The target is the bacterial flagellar assembly factor FliW: MITFPTTRFGSLQVREEQIIHFPNGLFGFPDLKRYILLDHKDTEIKWLQAVDDADVAFIVINPFLINPSYQFDIPDAGKELIGLEDINDLAVLVIVRVENNTLLANFHGPIILNSATRLGAQLVVESPSVYAYNIETSSLQK

The starting minibinder is: MKIVQENDLYIILEFKKKDGIIYHFVIPKKLKLILLVVTKKGQIIDNKKIKDPEKAKKLLKKIE

Predicted starting complex, target first:
């Protein structure tokens, strides 16, 4: 069990196996390498909270829920970085931000996670579209 | 402006402005696009894709 402060959620206590390790950090945050995923109420939105910085957290979603046709190539260096050997271990998240009640998703900078190794990486990918996604009241409430 | 990260996947250039805004240009090694991530006080306040290297150079001049 590890305990750490957060600005948004107070002091959290998590099992060490819940920690996701990003060897290269996230874009703009190379020194923050340990994260946890937290549910946001009963919505499909999650928080990717830095363990080592109480103020740093990102809103993330599964991009396939917004665009079922979303796809991209994972470079071999990315697969090696997270130790990805079985595609069934792969999870994909994108960072979103809220601007004027619109959810703006970064489909060109997906985060890949390997559930077996607990390693993650952020990639730059070519994507055919950028979605502006309005936040639905039902998605944020129970 | 400086290189703050280099690995097999990309190079990241950082430019810090006086008002606390930080620009990160993520330059992948095998794709012809640049991802711009803009932060302030540890929060992402903008991101966008730049397909044209000349547009990226012009943006760098404007933020300097």
């Amino acid at each position: 069990m590890i305990t750490f402060p957060t600005t948004r959620f107070g002091s959290l206590q998590v099992r060490e196996e819940q920690i996701i390790h990003f060897p290269n950090g996230l874009f703009g945050f190379p020194d923050l390498k340990r994260y946890i995923l937290l549910d946001h109420k009963d919505t499909e939105i999650k928080w990717l909270q830095a363990v080592d910085d109480a103020d740093v957290a990102f809103i993330v979603i599964n991009p396939f829920l917004i665009n079922p046709s979303y796809q991209f190539d994972i470079p071999d260096a990315g697969k090696e970085l997270i130790g990805l050997e079985d595609i069934n271990d792969l999870a994909v998240l994108v960072i979103v931000r809220v601007e004027n009640n619109t959810l703006l998703a970064n489909f060109h900078g997906p985060i890949i996670l390997n559930s077996a190794t607990r390693l993650g990486a952020q990639l730059v990918v070519e994507s055919p579209s950028v979605y502006a996604y309005n936040i639905e009241t039902s998605s944020l409430q129970k | 402006m400086k290189i703050v990260q280099e690995n097999d996947l990309y190079i990241i250039l950082e430019f810090k402005k006086k008002d606390g805004i930080i620009y990160h240009f993520v330059i992948p090694k095998k794709l012809k696009l640049i991802l711009l991530v803009v932060t302030k006080k540890g929060q992402i306040i903008d991101n966008k894709k730049i397909k044209d290297p000349e547009k990226a150079k012009k943006l760098l001049k404007k933020i300097e």

Every structure and binding effect described here is computed, not measured.

Problem: Which way does predicted affinity move from the starting design with Q5L/L9M/P28S/T39P?

Solution: Sharply downward, so the start remains the incumbent, our best design so far. Binder Gln5 originally hydrogen-bonds to the backbone of FliW's Asn24, while binder Leu9, Pro28 and Thr39 supply packing. The candidate cannot be placed reliably. Proline may disrupt the fourth strand, but no swap is isolated.

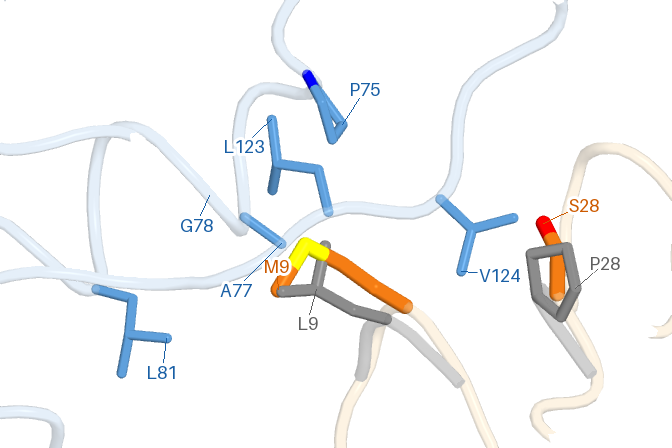
L9M and P28S near target Ala77 and Val124, with old side chains gray, new ones orange and target residues blue. The close-ups each come from a single predicted structure, whose polar contacts are dashed; the text counts only contacts that most of the models share.

Problem: Is predicted binding gained or reduced with L35V?

Solution: Neither; it is about the same, and the incumbent stays. On the binder's fourth strand, Leu35 touches target Phe27, His108 and Val124. Valine reaches only Val124, so a smaller hydrophobic residue apparently suffices.

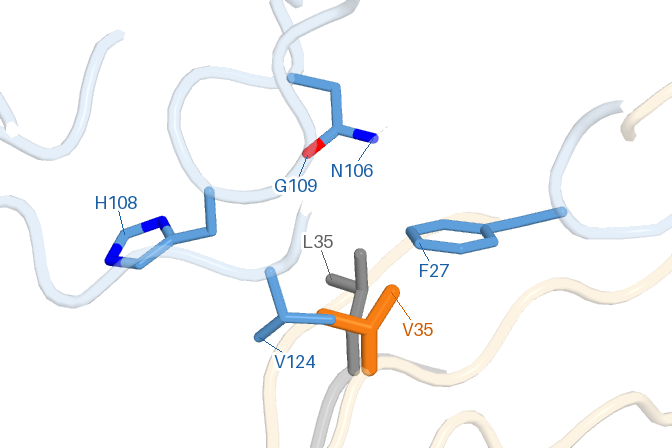
L35V beside target Phe27, His108 and Val124.

Problem: Is it true, as my colleague thinks, that Y10F/L35S/I45V/N47G is predicted to bind more poorly than the incumbent?

Solution: Yes, far more poorly, with no dependable pose. Binder Tyr10 and Leu35 normally meet target Phe27, and binder Ile45 bonds through its backbone to target Arg97. Serine may be too polar for its surroundings, and glycine may loosen the fifth strand.

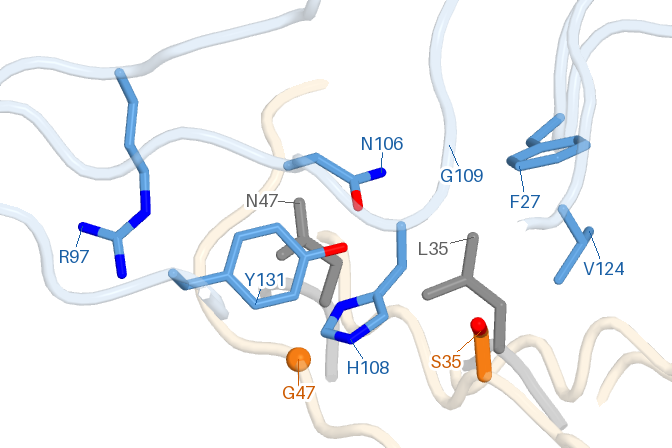
L35S and N47G with target Phe27, Arg97 and Asn106.

Problem: True or false: Y10F alone strengthens modelled binding.

Solution: False; it weakens. Either ring on the binder's second strand rests against target Phe27, though binder Leu9 now loses target Gly78. The tyrosine hydroxyl seems useful, but the contacts do not show why.

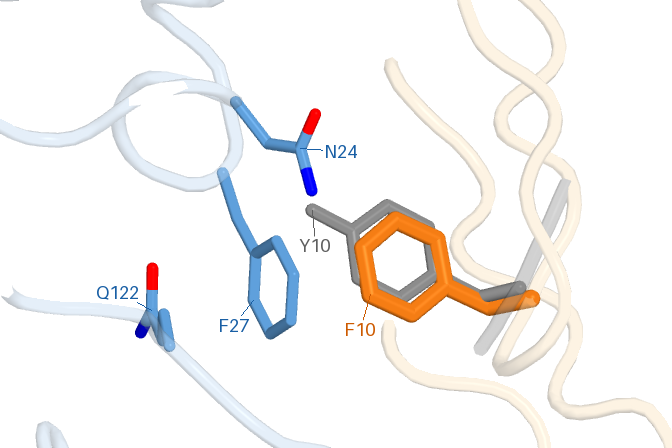
Y10F near target Asn24, Phe27 and Gln122.

Problem: I'm deciding whether to order V26F/P28L/D46E/K49T. Is it expected to bind better or worse than the incumbent?

Solution: Much worse, and no convincing complex emerges. Binder Val26 and Pro28, on the third strand, already touch target Val124, so larger residues may crowd it. The other swaps alter the binder's salt-bridge partner for target Arg97 and its hydrogen-bond partner for target His108.

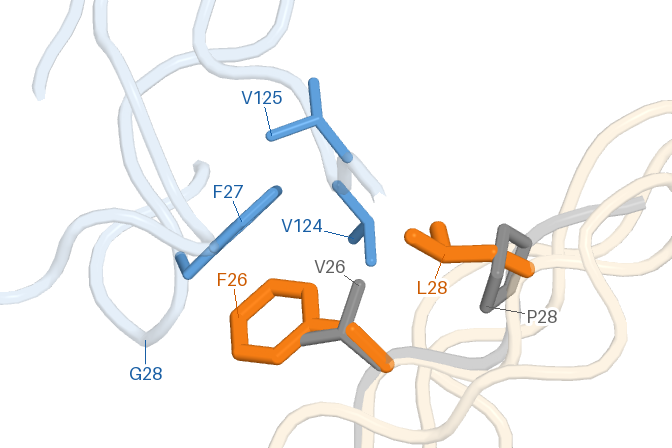
V26F and P28L overlaid on the earlier pose, by target Phe27 and Val124.

Problem: Would you call Q5I/L9Q/I12L/K51R a predicted gain or loss for binding?

Solution: Seemingly a loss. Binder Ile5 touches target Asn24 without the former hydrogen bond, binder Gln9 keeps only target Ala77, and binder position 12 moves from target Phe27 to Pro30. Binder Arg51 preserves the salt bridge to target Glu126 and adds a hydrogen bond to target His108. New contacts evidently need not repay lost ones.

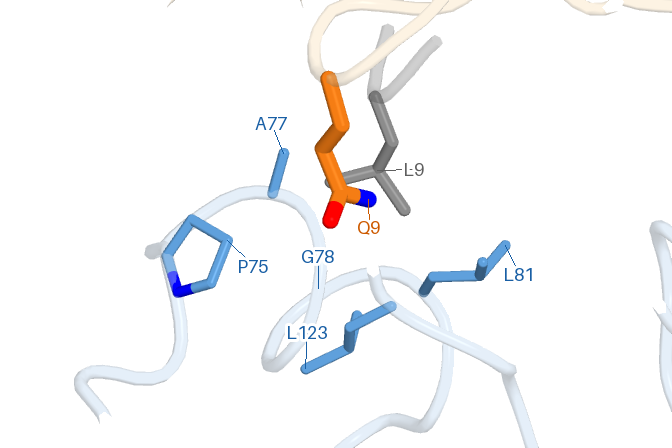
L9Q beside target Pro75, Ala77 and Gly78.

Problem: In which direction does computed affinity move with Q5E/L9D/L35Q/K49F?

Solution: Steeply downward, leaving the pose uncertain. The binder's Leu9 and Leu35 both give way to polar residues, which plausibly suit target Ala77, Phe27 and Val124 poorly. The other swaps, which replace hydrogen-bond donors, may share the blame.

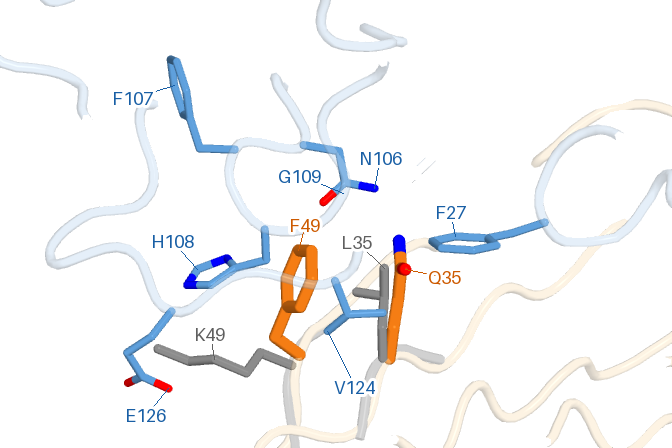
L35Q and K49F overlaid on the earlier pose, by target Phe27 and His108.

Problem: Does G42P raise or reduce predicted binding?

Solution: It reduces it greatly, and the binder finds no settled placement. Its loop residue Gly42 only grazes target Phe29 and Val56, so the likely cause is backbone shape: glycine permits turns that proline cannot make.

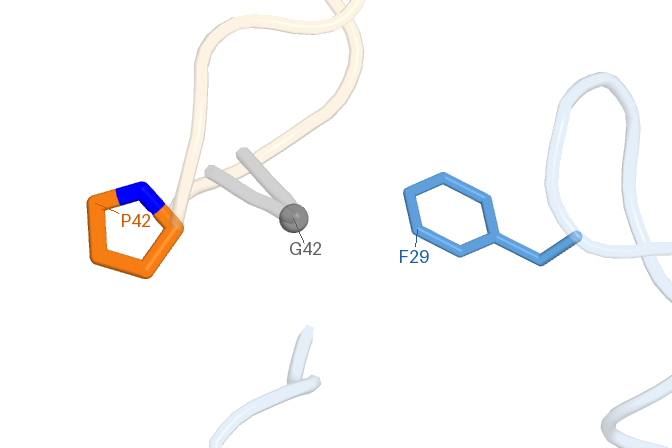
G42P overlaid on the earlier pose, near target Phe29.

Problem: My colleague expects D8S to bind more poorly than the incumbent. Does the prediction agree?

Solution: No, it indicates stronger binding, and this candidate becomes the incumbent. Both aspartate and serine in this binder loop merely brush target Ala77, and binder Leu9 loses target Gly78. Removing the charge may help, but the contacts leave the gain unexplained.

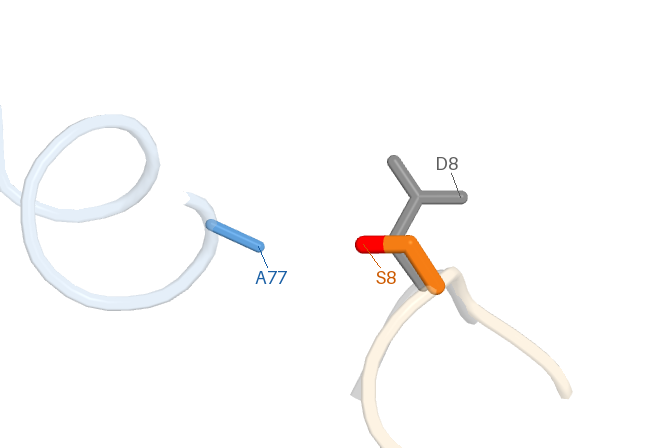
D8S beside target Ala77.

Problem: True or false: L31N/V37E/Q43N/K48H improves predicted binding.

Solution: False; it becomes far weaker, with no trustworthy pose. Binder Leu31 had covered target Val124 and Val125, and binder Val37 had met target Phe27, so polar replacements probably fit badly. Shortening binder Gln43 could also break its hydrogen bonds to target Arg8 and Asp55.

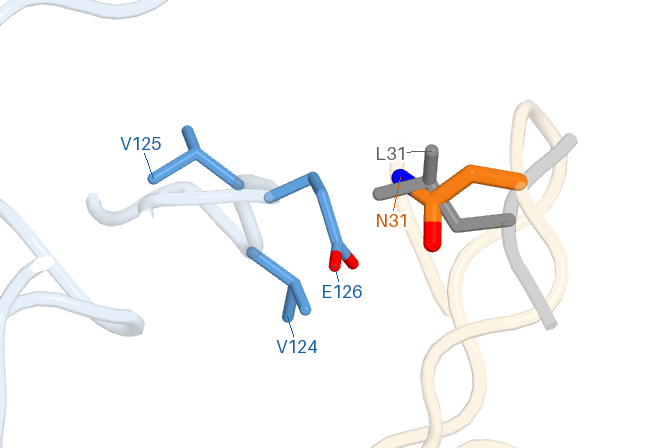
L31N near target Val124, Val125 and Glu126.

Problem: Suppose I order S8D/L9E/H24S/K48Y. Should I expect better or worse binding than the incumbent's?

Solution: Far worse in the prediction, which cannot position the binder securely. Adjacent acids now occupy the binder loop where Leu9 lay against target Pro75 and Ala77, a likely mismatch. Shrinking binder His24 may also sacrifice its contact with target Gly28.

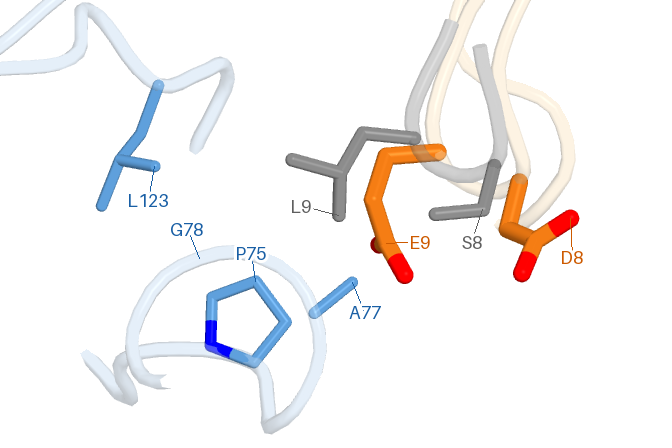
L9E and S8D by target Pro75, Ala77 and Gly78.

Problem: In your view, is I12E a gain or a loss for modelled binding?

Solution: Seemingly a gain, and the swap joins D8S in the incumbent. On the binder's second strand, Ile12 leaned on target Phe27, whereas Glu12 hydrogen-bonds to the backbone of target Gly28. Satisfying that backbone group may be worth more than the lost packing. Elsewhere, binder Asn7 gains target Asn24, and binder Leu9 trades target Pro75 for Gly78 and Leu123.

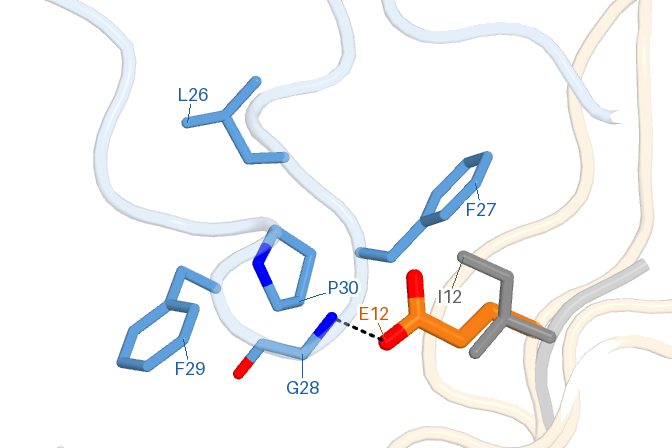
I12E beside target Phe27, Gly28 and Phe29.

Problem: Where does predicted affinity go with L9F/H24M/Q43F/D46N?

Solution: A long way down, without a credible pose. Phenylalanine cannot reproduce the side-chain hydrogen bonds of binder Gln43, and asparagine lacks the charge that pairs binder Asp46 with target Arg97. Either could matter, as could extra bulk at binder position 9.

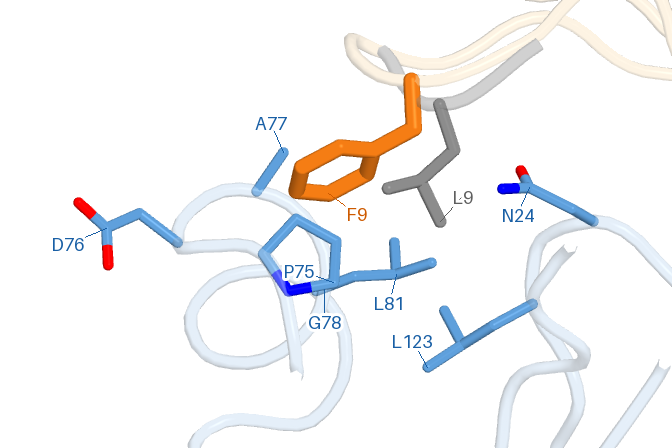
L9F overlaid on the earlier pose, by target Ala77, Gly78 and Leu123.

Problem: Is computed binding gained or reduced with N7S/Y10W/G42Q/Q43L?

Solution: Heavily reduced, and the new contacts cannot be read reliably. Tryptophan may be too large where binder Tyr10 meets target Phe27. The binder also gives up its flexible Gly42 and hydrogen-bonding Gln43, so several explanations compete.

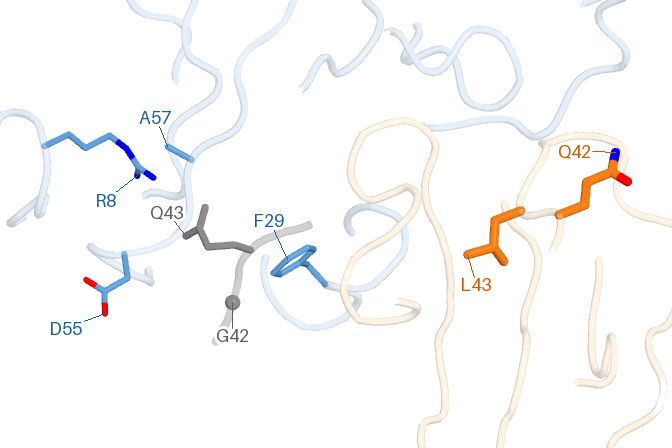
Q43L and G42Q overlaid on the earlier pose, by target Arg8, Phe29 and Asp55.

Problem: Is I44R predicted to bind more poorly than the incumbent, as my colleague suspects?

Solution: Yes, by a wide margin. Ile44, on the binder's fifth strand, nestles among target Phe29, Phe58 and Ile95. Arginine instead hydrogen-bonds to the backbone of target Phe27, and the pose shifts. This hydrophobic pocket appears to accommodate a long, charged side chain poorly.

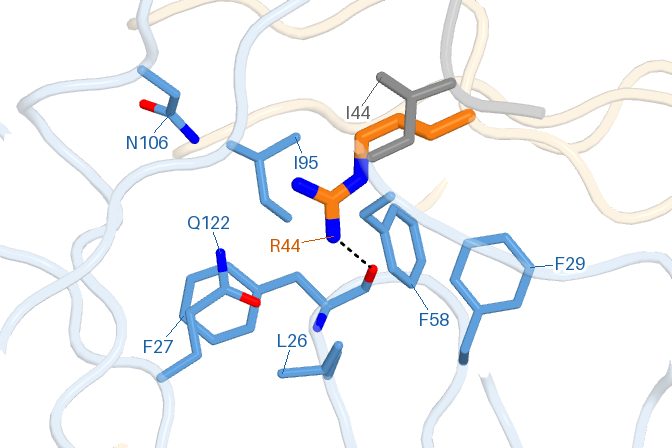
I44R with target Phe27, Phe29, Phe58 and Ile95.

Problem: True or false: L9T/E12D/L31M/V37I strengthens predicted binding.

Solution: False; it weakens greatly. Binder Asp12 retains the bond to target Gly28, and binder Met31 still covers target Val124 and Val125. However, binder Thr9 only skims target Ala77, giving up Gly78 and Leu123, and binder Val26 loses target Val124. That thinner packing is a plausible cause.

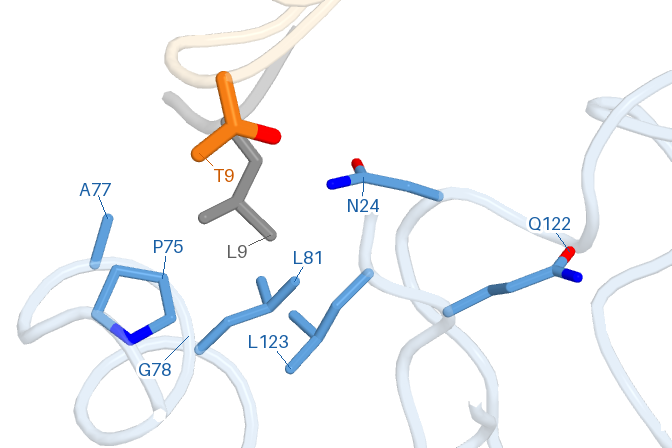
L9T near target Ala77, Gly78 and Leu123.

Problem: Before I order L35P, is it modelled to bind better or worse than the incumbent?

Solution: Much worse, with no believable pose. Binder Leu35 lies against target Phe27, His108 and Val124. Since valine is tolerated here with fewer contacts, the likelier trouble is that proline, lacking a backbone hydrogen-bond donor, disrupts the fourth strand.

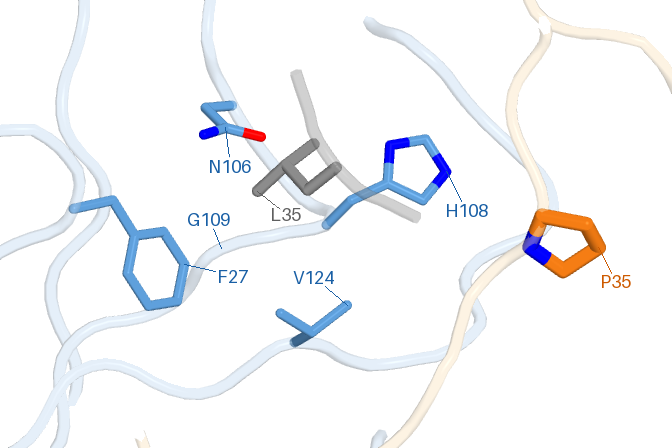
L35P overlaid on the earlier pose, by target Phe27, His108 and Val124.

Problem: Would you kindly judge whether V37A is a predicted gain or loss for binding?

Solution: Seemingly a large loss. Val37, on the binder's fourth strand, makes only glancing contact with target Phe27, and alanine makes no lasting contact. So small a difference hardly explains the drop; perhaps valine's branched side chain supports the binder's sheet.

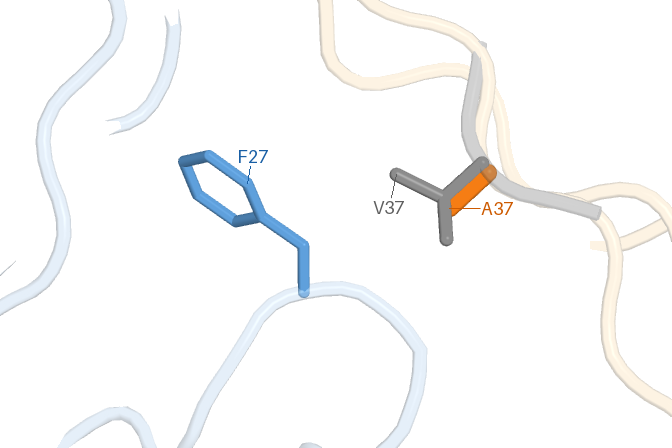
V37A beside target Phe27.

Problem: Which way does predicted affinity move with L33S/N47D/K49Y/K51P?

Solution: Upward, and all these swaps enter the incumbent. Binder Asp47 keeps asparagine's contact with target Asn106 and adds a salt bridge to target Arg97, while binder Tyr49 replaces lysine against target His108. Binder Ser33 surrenders most of leucine's packing on target Val124 and Glu126, and binder position 51 has no stable contact before or after. The added charge pair and aromatic ring may drive the gain, but neither is tested alone.

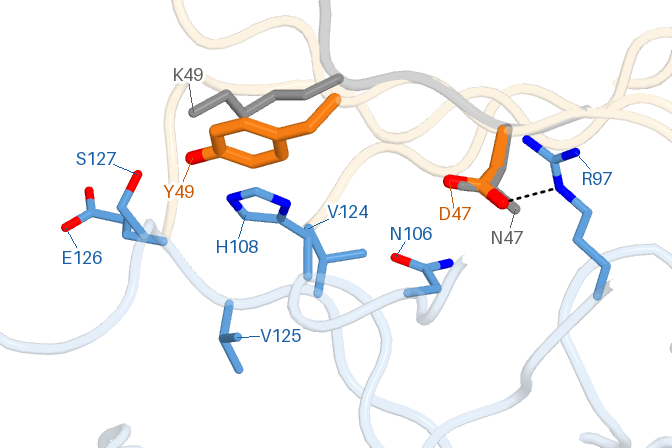
K49Y and N47D with target Arg97, Asn106 and His108.

The best design overall carries D8S/I12E/L33S/N47D/K49Y/K51P. It has a confidently modelled interface and is predicted to bind far better than the start.

Its sequence is: MKIVQENSLYIELEFKKKDGIIYHFVIPKKLKSILLVVTKKGQIIDDKYIPDPEKAKKLLKKIE

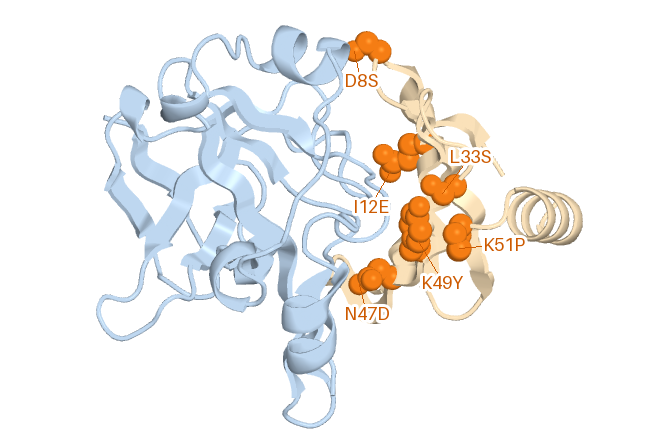
The final complex, with FliW pale blue, the binder pale orange and side chains that differ from the start as orange spheres.

What, then, does FliW want? The predictions favor aliphatic side chains on its nonpolar surfaces: binder Ile44 among target Phe29, Phe58 and Ile95, binder Leu9 by target Ala77, Gly78 and Leu123, and binder Val26, Pro28, Leu31 and Leu35 around target Val124. Valine also serves at binder position 35. Near target Phe27, they prefer the binder's Tyr10 to phenylalanine and its Val37 to alanine.

They also favor polar groups with definite partners. Binder Glu12 bonds to the backbone of target Gly28, and binder Gln5 and Gln43 to the backbones of target Asn24 and Asp55. Binder Asp46 and Asp47 pair with target Arg97, while binder Tyr49 lies on target His108. Of these, only Glu12 is tested alone. Binder position 8 fares better with serine than aspartate.

The predictions argue against arginine at binder position 44 and proline at 35 or 42. Less certainly, because the swaps come in groups, they discourage polar residues at binder positions 9, 31 and 35 and added bulk at 26 and 28.